How do you grip a surface where greasy and charged side chains sit shoulder to shoulder? That is the problem posed by a KfrA N-terminal DNA-binding domain-containing protein from Vibrio. The site pairs a long helix, rich in leucine, arginine and glutamate, with a largely polar patch, so a binder has to cover hydrocarbon without stranding charges.

The target: MNKPAVERLQDALERLLEGKPERVKATGRLTLNKINREAGLGQSYIHKFKTFINETANPTIEKYNNNLNNPTSDCLSTAPTSVEASVVDKFKADLKREENLKVKYRKERDELNARLKELESINNTLMYRVYELQGELSFSVHEMKDKGLNE

The starting 92-residue minibinder: SDIVSKYVDRLIAVANEYAGTGDEEGEMRALGRVFNAFVKELKDMGYSMLEIVDFLLELLEEIERKGYIELAIDITYFTMDLIEDYIDENLN

Modelled complex:
Amino acid sequence: MNKPAVERLQDALERLLEGKPERVKATGRLTLNKINREAGLGQSYIHKFKTFINETANPTIEKYNNNLNNPTSDCLSTAPTSVEASVVDKFKADLKREENLKVKYRKERDELNARLKELESINNTLMYRVYELQGELSFSVHEMKDKGLNE
Amino acid sequence: SDIVSKYVDRLIAVANEYAGTGDEEGEMRALGRVFNAFVKELKDMGYSMLEIVDFLLELLEEIERKGYIELAIDITYFTMDLIEDYIDENLN
Repeated sequence: MNKPAVERLQDALERLLEGKPERVKATGRLTLNKINREAGLGQSYIHKFKTFINETANPTIEKYNNNLNNPTSDCLSTAPTSVEASVVDKFKADLKREENLKVKYRKERDELNARLKELESINNTLMYRVYELQGELSFSVHEMKDKGLNE
Repeated sequence: SDIVSKYVDRLIAVANEYAGTGDEEGEMRALGRVFNAFVKELKDMGYSMLEIVDFLLELLEEIERKGYIELAIDITYFTMDLIEDYIDENLN
């Protein structure tokens, strides 16, 4: 059974769009690597299929991820009731503990976000670098063909 | 560094093994195993993802310096996919 890689990529994309992937998680953003893993291909092999990427994968990814609207905002509050003084002391200690944890969580979140922004910046640079390297490779191959290698 | 040089040599060996075979999918699988071993070894040494990426940038520079442009493109895509997966995992 020979199934072309492009056909496997197409089938994988369809499963992902239906929310029924077999090899990757069904939730989260759609990416080229996710399609590649769902297709069962070699690592990052999808990048060799520029026509599929440009004409099918990227437009589909854009539509899918734009439709991931998850407005998760919830807030509810209720009025307090009176309590005894000894319960108030225990409540104050619990509140201070929760506030300390909240400060720690905010700091850890801010540090993570800074690291993610740095990584995103590196990826943008790498994307540009790929474009430069592909240009160098195409020029070299074109020069070899122009030197009269005939069949 | 020593670990970068070791894995550059291993990646180049895979590229040379597959040169002229036409087996692109097999080559990408073999390169992927070496790449993932590199990342795993660095994780086992306690490096963060940003530090691992710094090692990968050094590795890419060396591959390019040695003239292996197709290999450099392949490993750049591996690195970009690793970063994208990490970002996606940590947004939730």

Nothing here is measured in a lab: structures and outcomes alike are computed predictions. Each round edits the best design so far, and replacements carry forward only when the design improves.

The binder's Glu64 forms a salt bridge with target Arg129 and touches Leu133, close to Glu136. Does asparagine in place of Glu64 improve affinity? Yes, predicted affinity improves, and Asn64 stays. It only grazes target Leu126, but the binder shifts along the long helix, its Met49 moving from target Leu119 to Leu112. The gain may come from this new seating or from relieving repulsion with Glu136.

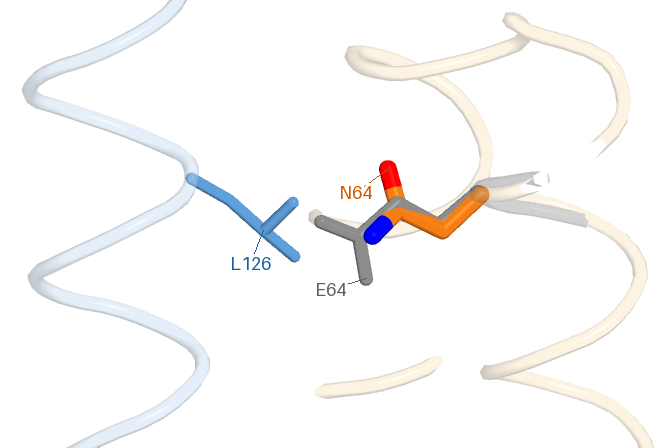
Asparagine (orange) in place of Glu64 (gray) near target Leu126 (blue), with the old binder laid onto the new pose. These views use one predicted model apiece and draw its polar contacts as dashes; the text goes by what most predictions agree on, which may be fewer bonds.

Binder Glu25 pairs with target Arg8 and rests against Leu41 and Tyr45. Does lysine in its place raise, lower or preserve binding? It lowers predicted binding. The lysine still meets Tyr45, but brings a positive charge near Arg8, which probably repels it.

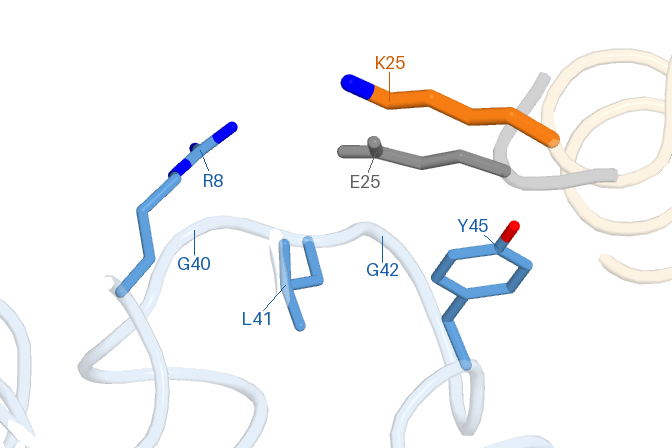
Lysine in place of Glu25, with target Arg8, Leu41 and Tyr45.

Besides Glu25 at target Arg8, the binder has Met49 on Leu112, Leu91 against Tyr105, Glu108 and Arg109, and Asn92 brushing target Arg29. How does the favourability of binding respond to phenylalanine in place of both Glu25 and Leu91, valine in place of Met49 and tyrosine in place of Asn92? It is predicted to go down. Val49 keeps its partner and Tyr92 settles on target Arg29, but the Arg8 salt bridge and a backbone hydrogen bond to Arg109 disappear. No single replacement can be blamed.

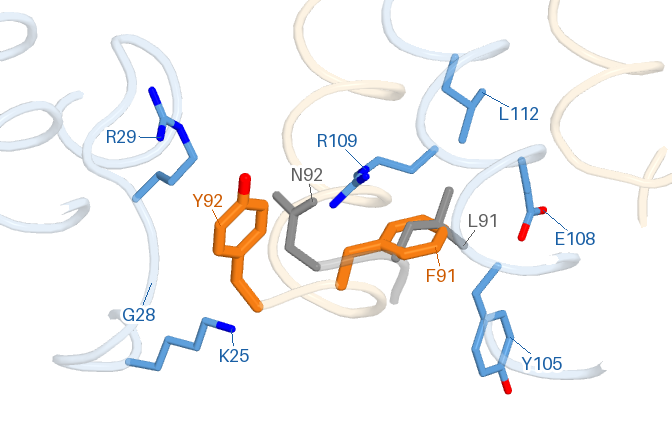
Phenylalanine and tyrosine in place of Leu91 and Asn92, with target Arg29, Tyr105 and Arg109.

Binder Met28 touches target Tyr45 and Lys48, and Leu57 touches Glu118 and Leu119. Tyr77 hydrogen-bonds to target Lys50 and Asn123, and Asp81 to Ser44 and His47. Does affinity improve with phenylalanine in place of Met28, alanine for Leu57, leucine for Tyr77 and asparagine for Asp81? No, predicted affinity drops. Phe28 lies across the polar patch, but Ala57 loses contact and all four hydrogen bonds go, plausibly a shared cost.

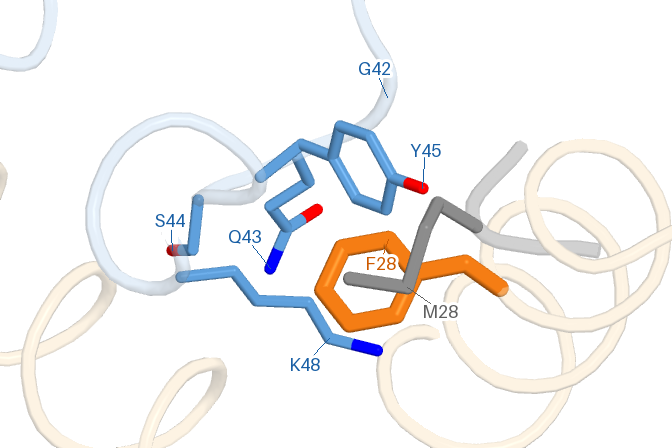
Phenylalanine in place of Met28, with target Gln43, Ser44, Tyr45 and Lys48.

In the binder's fourth helix, Ile73 covers target Leu126 and Met127, Asp81 bonds to Ser44 and His47, and Asp74 and Asp88 pair with target Lys48 and Arg29. What happens to binding with methionine in place of Ile73, glutamate for Asp74, arginine for Asp81 and tryptophan for Asp88? Predicted binding falls sharply. The binder shifts, and of the four only Met73 holds steady contact. Losing three polar anchors together is the likely cause.

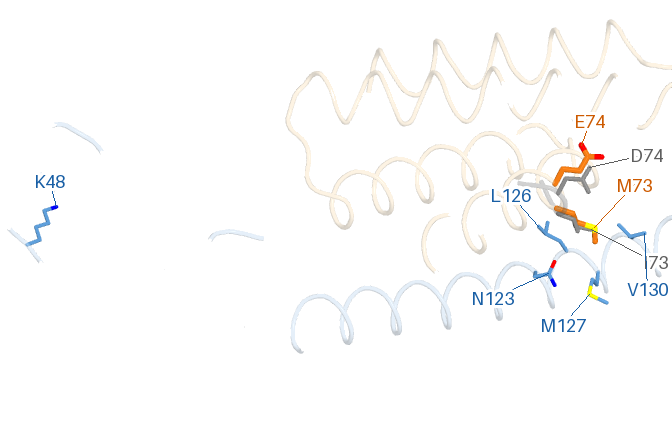
Methionine and glutamate in place of Ile73 and Asp74, with target Lys48, Leu126 and Met127.

Binder Gly32 skims target Gln43, while Leu91 nestles among Tyr105, Glu108 and Arg109. How is the favourability of binding affected by serine in place of Gly32 and valine in place of Leu91? It goes down steeply in the prediction. Ser32 leans on Gln43, and Val91 hardly reaches Arg109. The shorter valine may loosen the binder's tail, though the serine could also contribute.

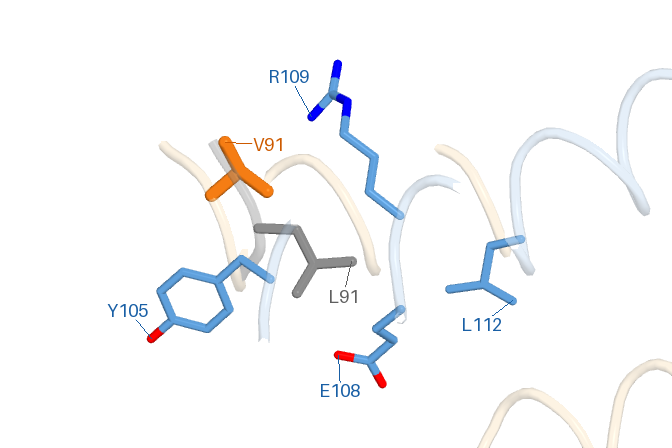
Valine in place of Leu91, with target Tyr105, Glu108 and Arg109.

Binder Asp54 forms a salt bridge with target Arg115. Does glutamate in its place improve affinity? No, predicted affinity is about steady. The bridge survives, suggesting that it tolerates an extra carbon, and Asp54 remains.

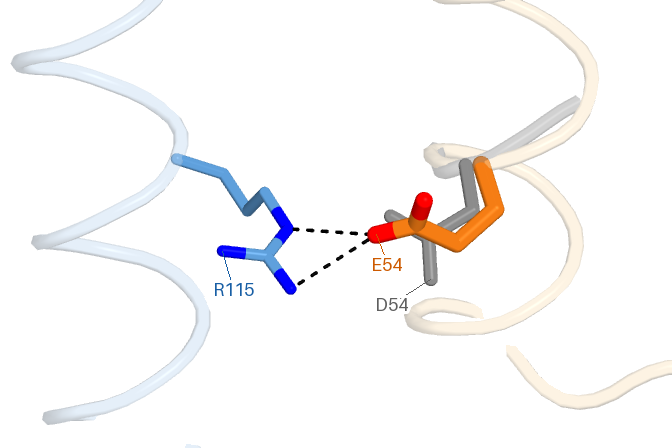
Glutamate in place of Asp54, with target Arg115.

Binder Asp74 pairs with target Lys48. Does valine in its place raise, lower or preserve binding? It lowers modelled binding. Valine finds no lasting contact, and binder Met28 also leaves Lys48. The lysine probably needs its negative partner.

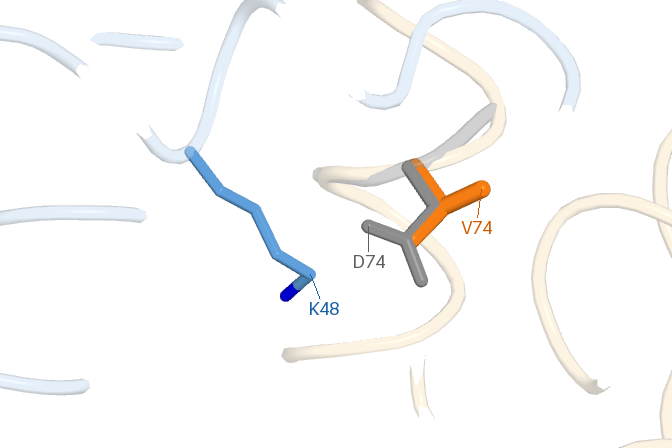
Valine in place of Asp74, with target Lys48.

Back at binder Glu25, beside target Arg8, Leu41 and Tyr45, how does histidine affect the favourability of binding? It is essentially unaffected in the prediction, so glutamate stays. Histidine gives up the salt bridge but keeps the packing and hydrogen-bonds to the backbone of target Gly42, which may compensate.

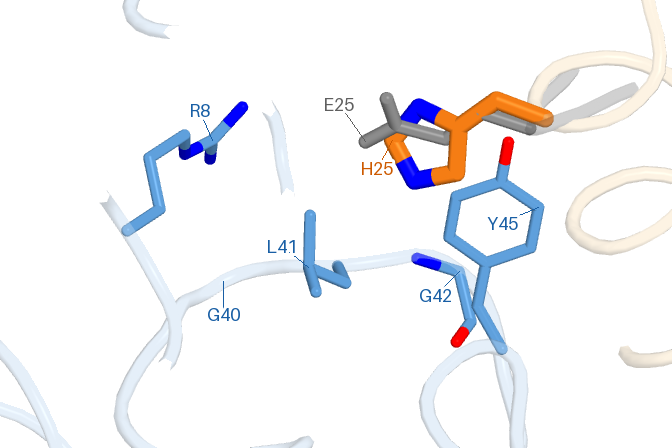
Histidine in place of Glu25, with target Arg8, Leu41, Gly42 and Tyr45.

Binder Asn36 hydrogen-bonds to target Gln43, and Thr76 sits against Leu119 and Asn123. Does affinity improve with aspartate in place of Asn36 and serine in place of Thr76? Yes, computed affinity improves, and both are kept. Asp36 retains the Gln43 bond, while Ser76 trades packing for a hydrogen bond to Asn123. That bond is a plausible reason, although neither replacement is tested alone.

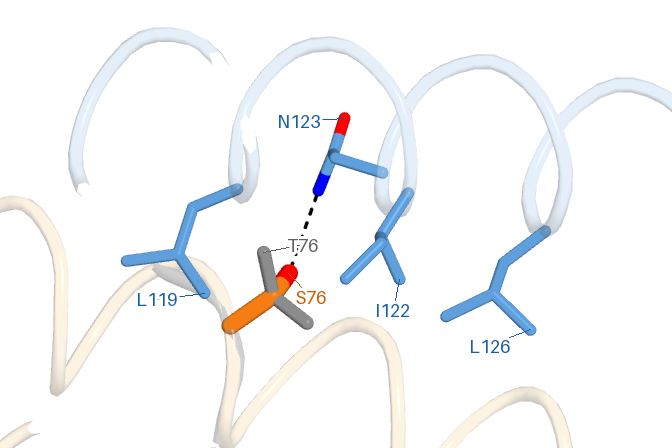
Serine in place of Thr76, with target Leu119 and Asn123.

Binder Ala72 lies against target Leu126. Does arginine in its place raise, lower or preserve binding? It lowers predicted binding. Arginine still touches Leu126, but binder Leu60 leaves target Ile122 and Tyr77 loses its bond to Asn123. A bulky, charged side chain seems to disturb the close fit.

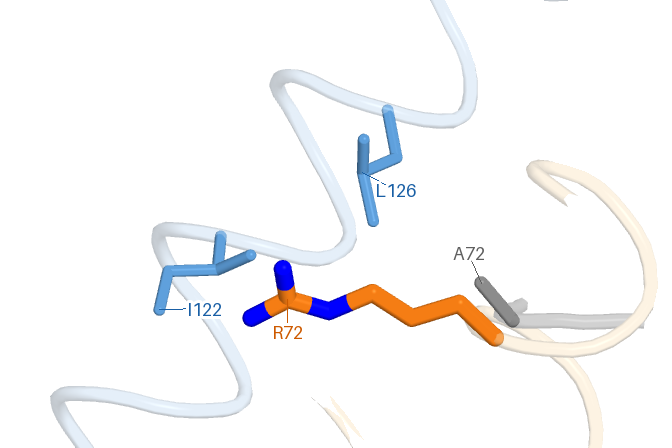
Arginine in place of Ala72, with target Ile122 and Leu126.

Binder Met28 touches target Gly42, Tyr45 and Lys48, and its neighbour Arg29 bonds to the target's Gly40 backbone. Met80 spans target Leu116, Leu119, Glu120 and Asn123, while Asp81 holds Ser44 and His47. How does the favourability of binding change with proline in place of Met28, aspartate for Arg29, leucine for Met80 and serine for Asp81? It is predicted to go down. Every replacement reaches less of the target, and those hydrogen bonds vanish. Proline may also strain the binder's helix.

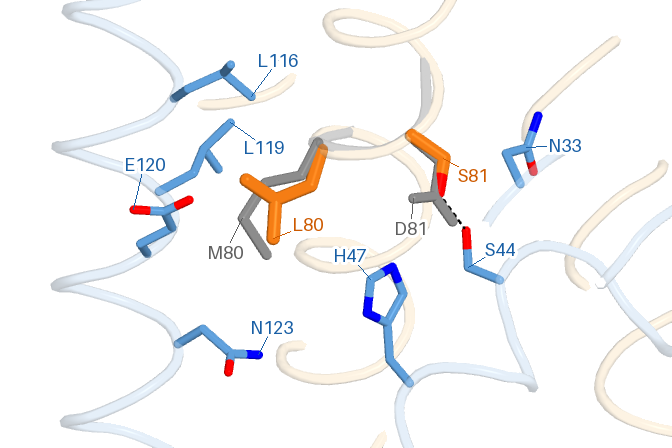
Leucine and serine in place of Met80 and Asp81, with target Asn33, His47, Leu116 and Leu119.

Binder Leu57 rests on target Glu118 and Leu119. Does methionine in its place improve affinity? No, predicted affinity holds about level, and leucine stays. Methionine covers the same residues, so either hydrophobic side chain appears to serve.

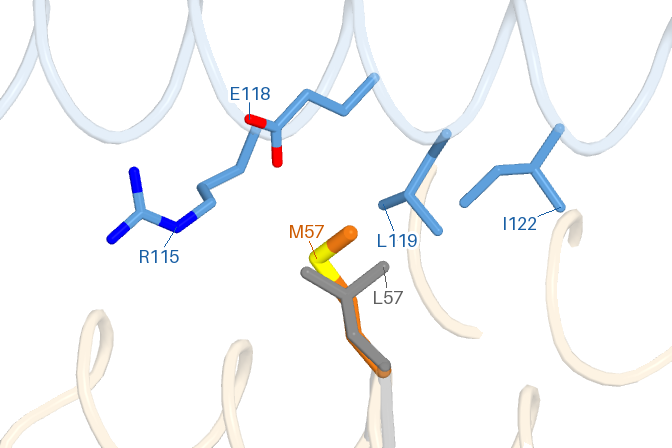
Methionine in place of Leu57, with target Glu118 and Leu119.

Binder Asp81 touches target Asn33 and hydrogen-bonds to Ser44 and His47. Does serine in its place, this time alone, raise, lower or preserve binding? It lowers computed binding. Serine keeps only the Asn33 contact, probably because it is too short to make the carboxylate's bonds.

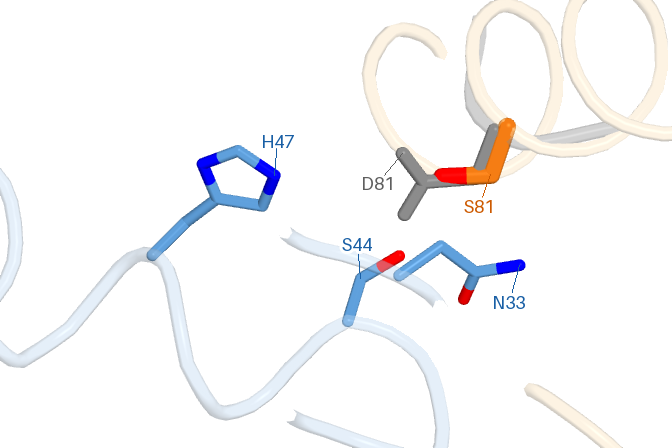
Serine in place of Asp81, with target Asn33, Ser44 and His47.

Binder Leu50 touches target Glu111 and Arg115, Ile69 meets Leu126 and Val130, and Phe78 covers Gln43 and Ser44. Binder Glu61 has no stable partner on the target. How is the favourability of binding affected by aspartate in place of Leu50, arginine for Glu61, glutamate for Ile69 and methionine for Phe78? It goes up in the prediction, and all four are kept. Asp50 and Glu69 form salt bridges with target Arg115 and Arg129 respectively, Met78 stays on Gln43, and Arg61 remains unengaged. The new charge pairs are a likely explanation, but the credit cannot be divided.

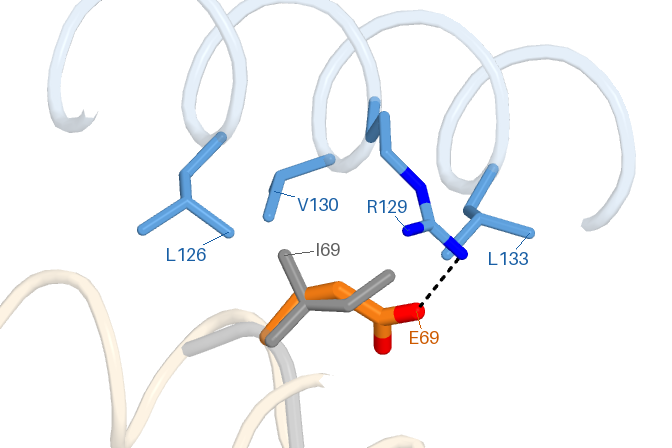
Glutamate in place of Ile69, with target Leu126, Arg129 and Val130.

That gives the best design overall, predicted to bind far better than the start, with Asp36, Asp50, Arg61, Asn64, Glu69, Ser76 and Met78.

Its sequence: SDIVSKYVDRLIAVANEYAGTGDEEGEMRALGRVFDAFVKELKDMGYSMDEIVDFLLELLREINRKGYEELAIDISYMTMDLIEDYIDENLN

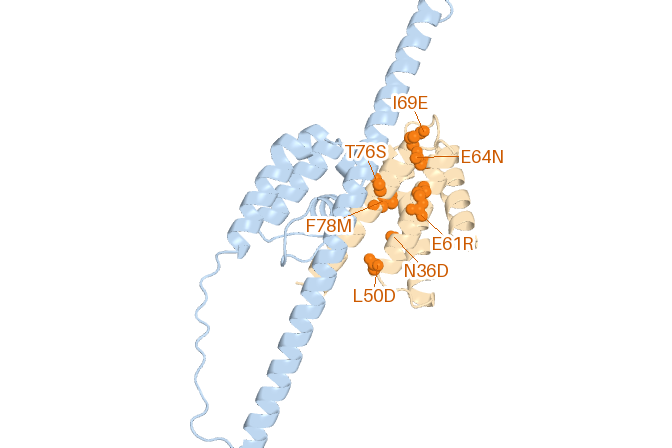
The final complex, with the target pale blue, the binder pale orange and side chains that differ from the start as orange spheres.

Along the target's long helix, the predictions favor a hydrophobic strip from the binder: Met49, Leu57, Ile73, Met80, Ile83 and Ile87, with a small alanine at 72 and leucine at 91. Around it they favor acids facing the target's positive charges, with binder positions 50 and 54 at Arg115, 69 at Arg129 and 74 at Lys48. They also favor hydrogen bonds, most clearly from binder Asp81 to target Ser44 and His47, and probably from binder Ser76 and Tyr77 to target Asn123.

Binder position 25 accepts glutamate or histidine. The predictions argue against lysine there, arginine at 72, and replacements that give up the polar contacts of Asp74 or Asp81.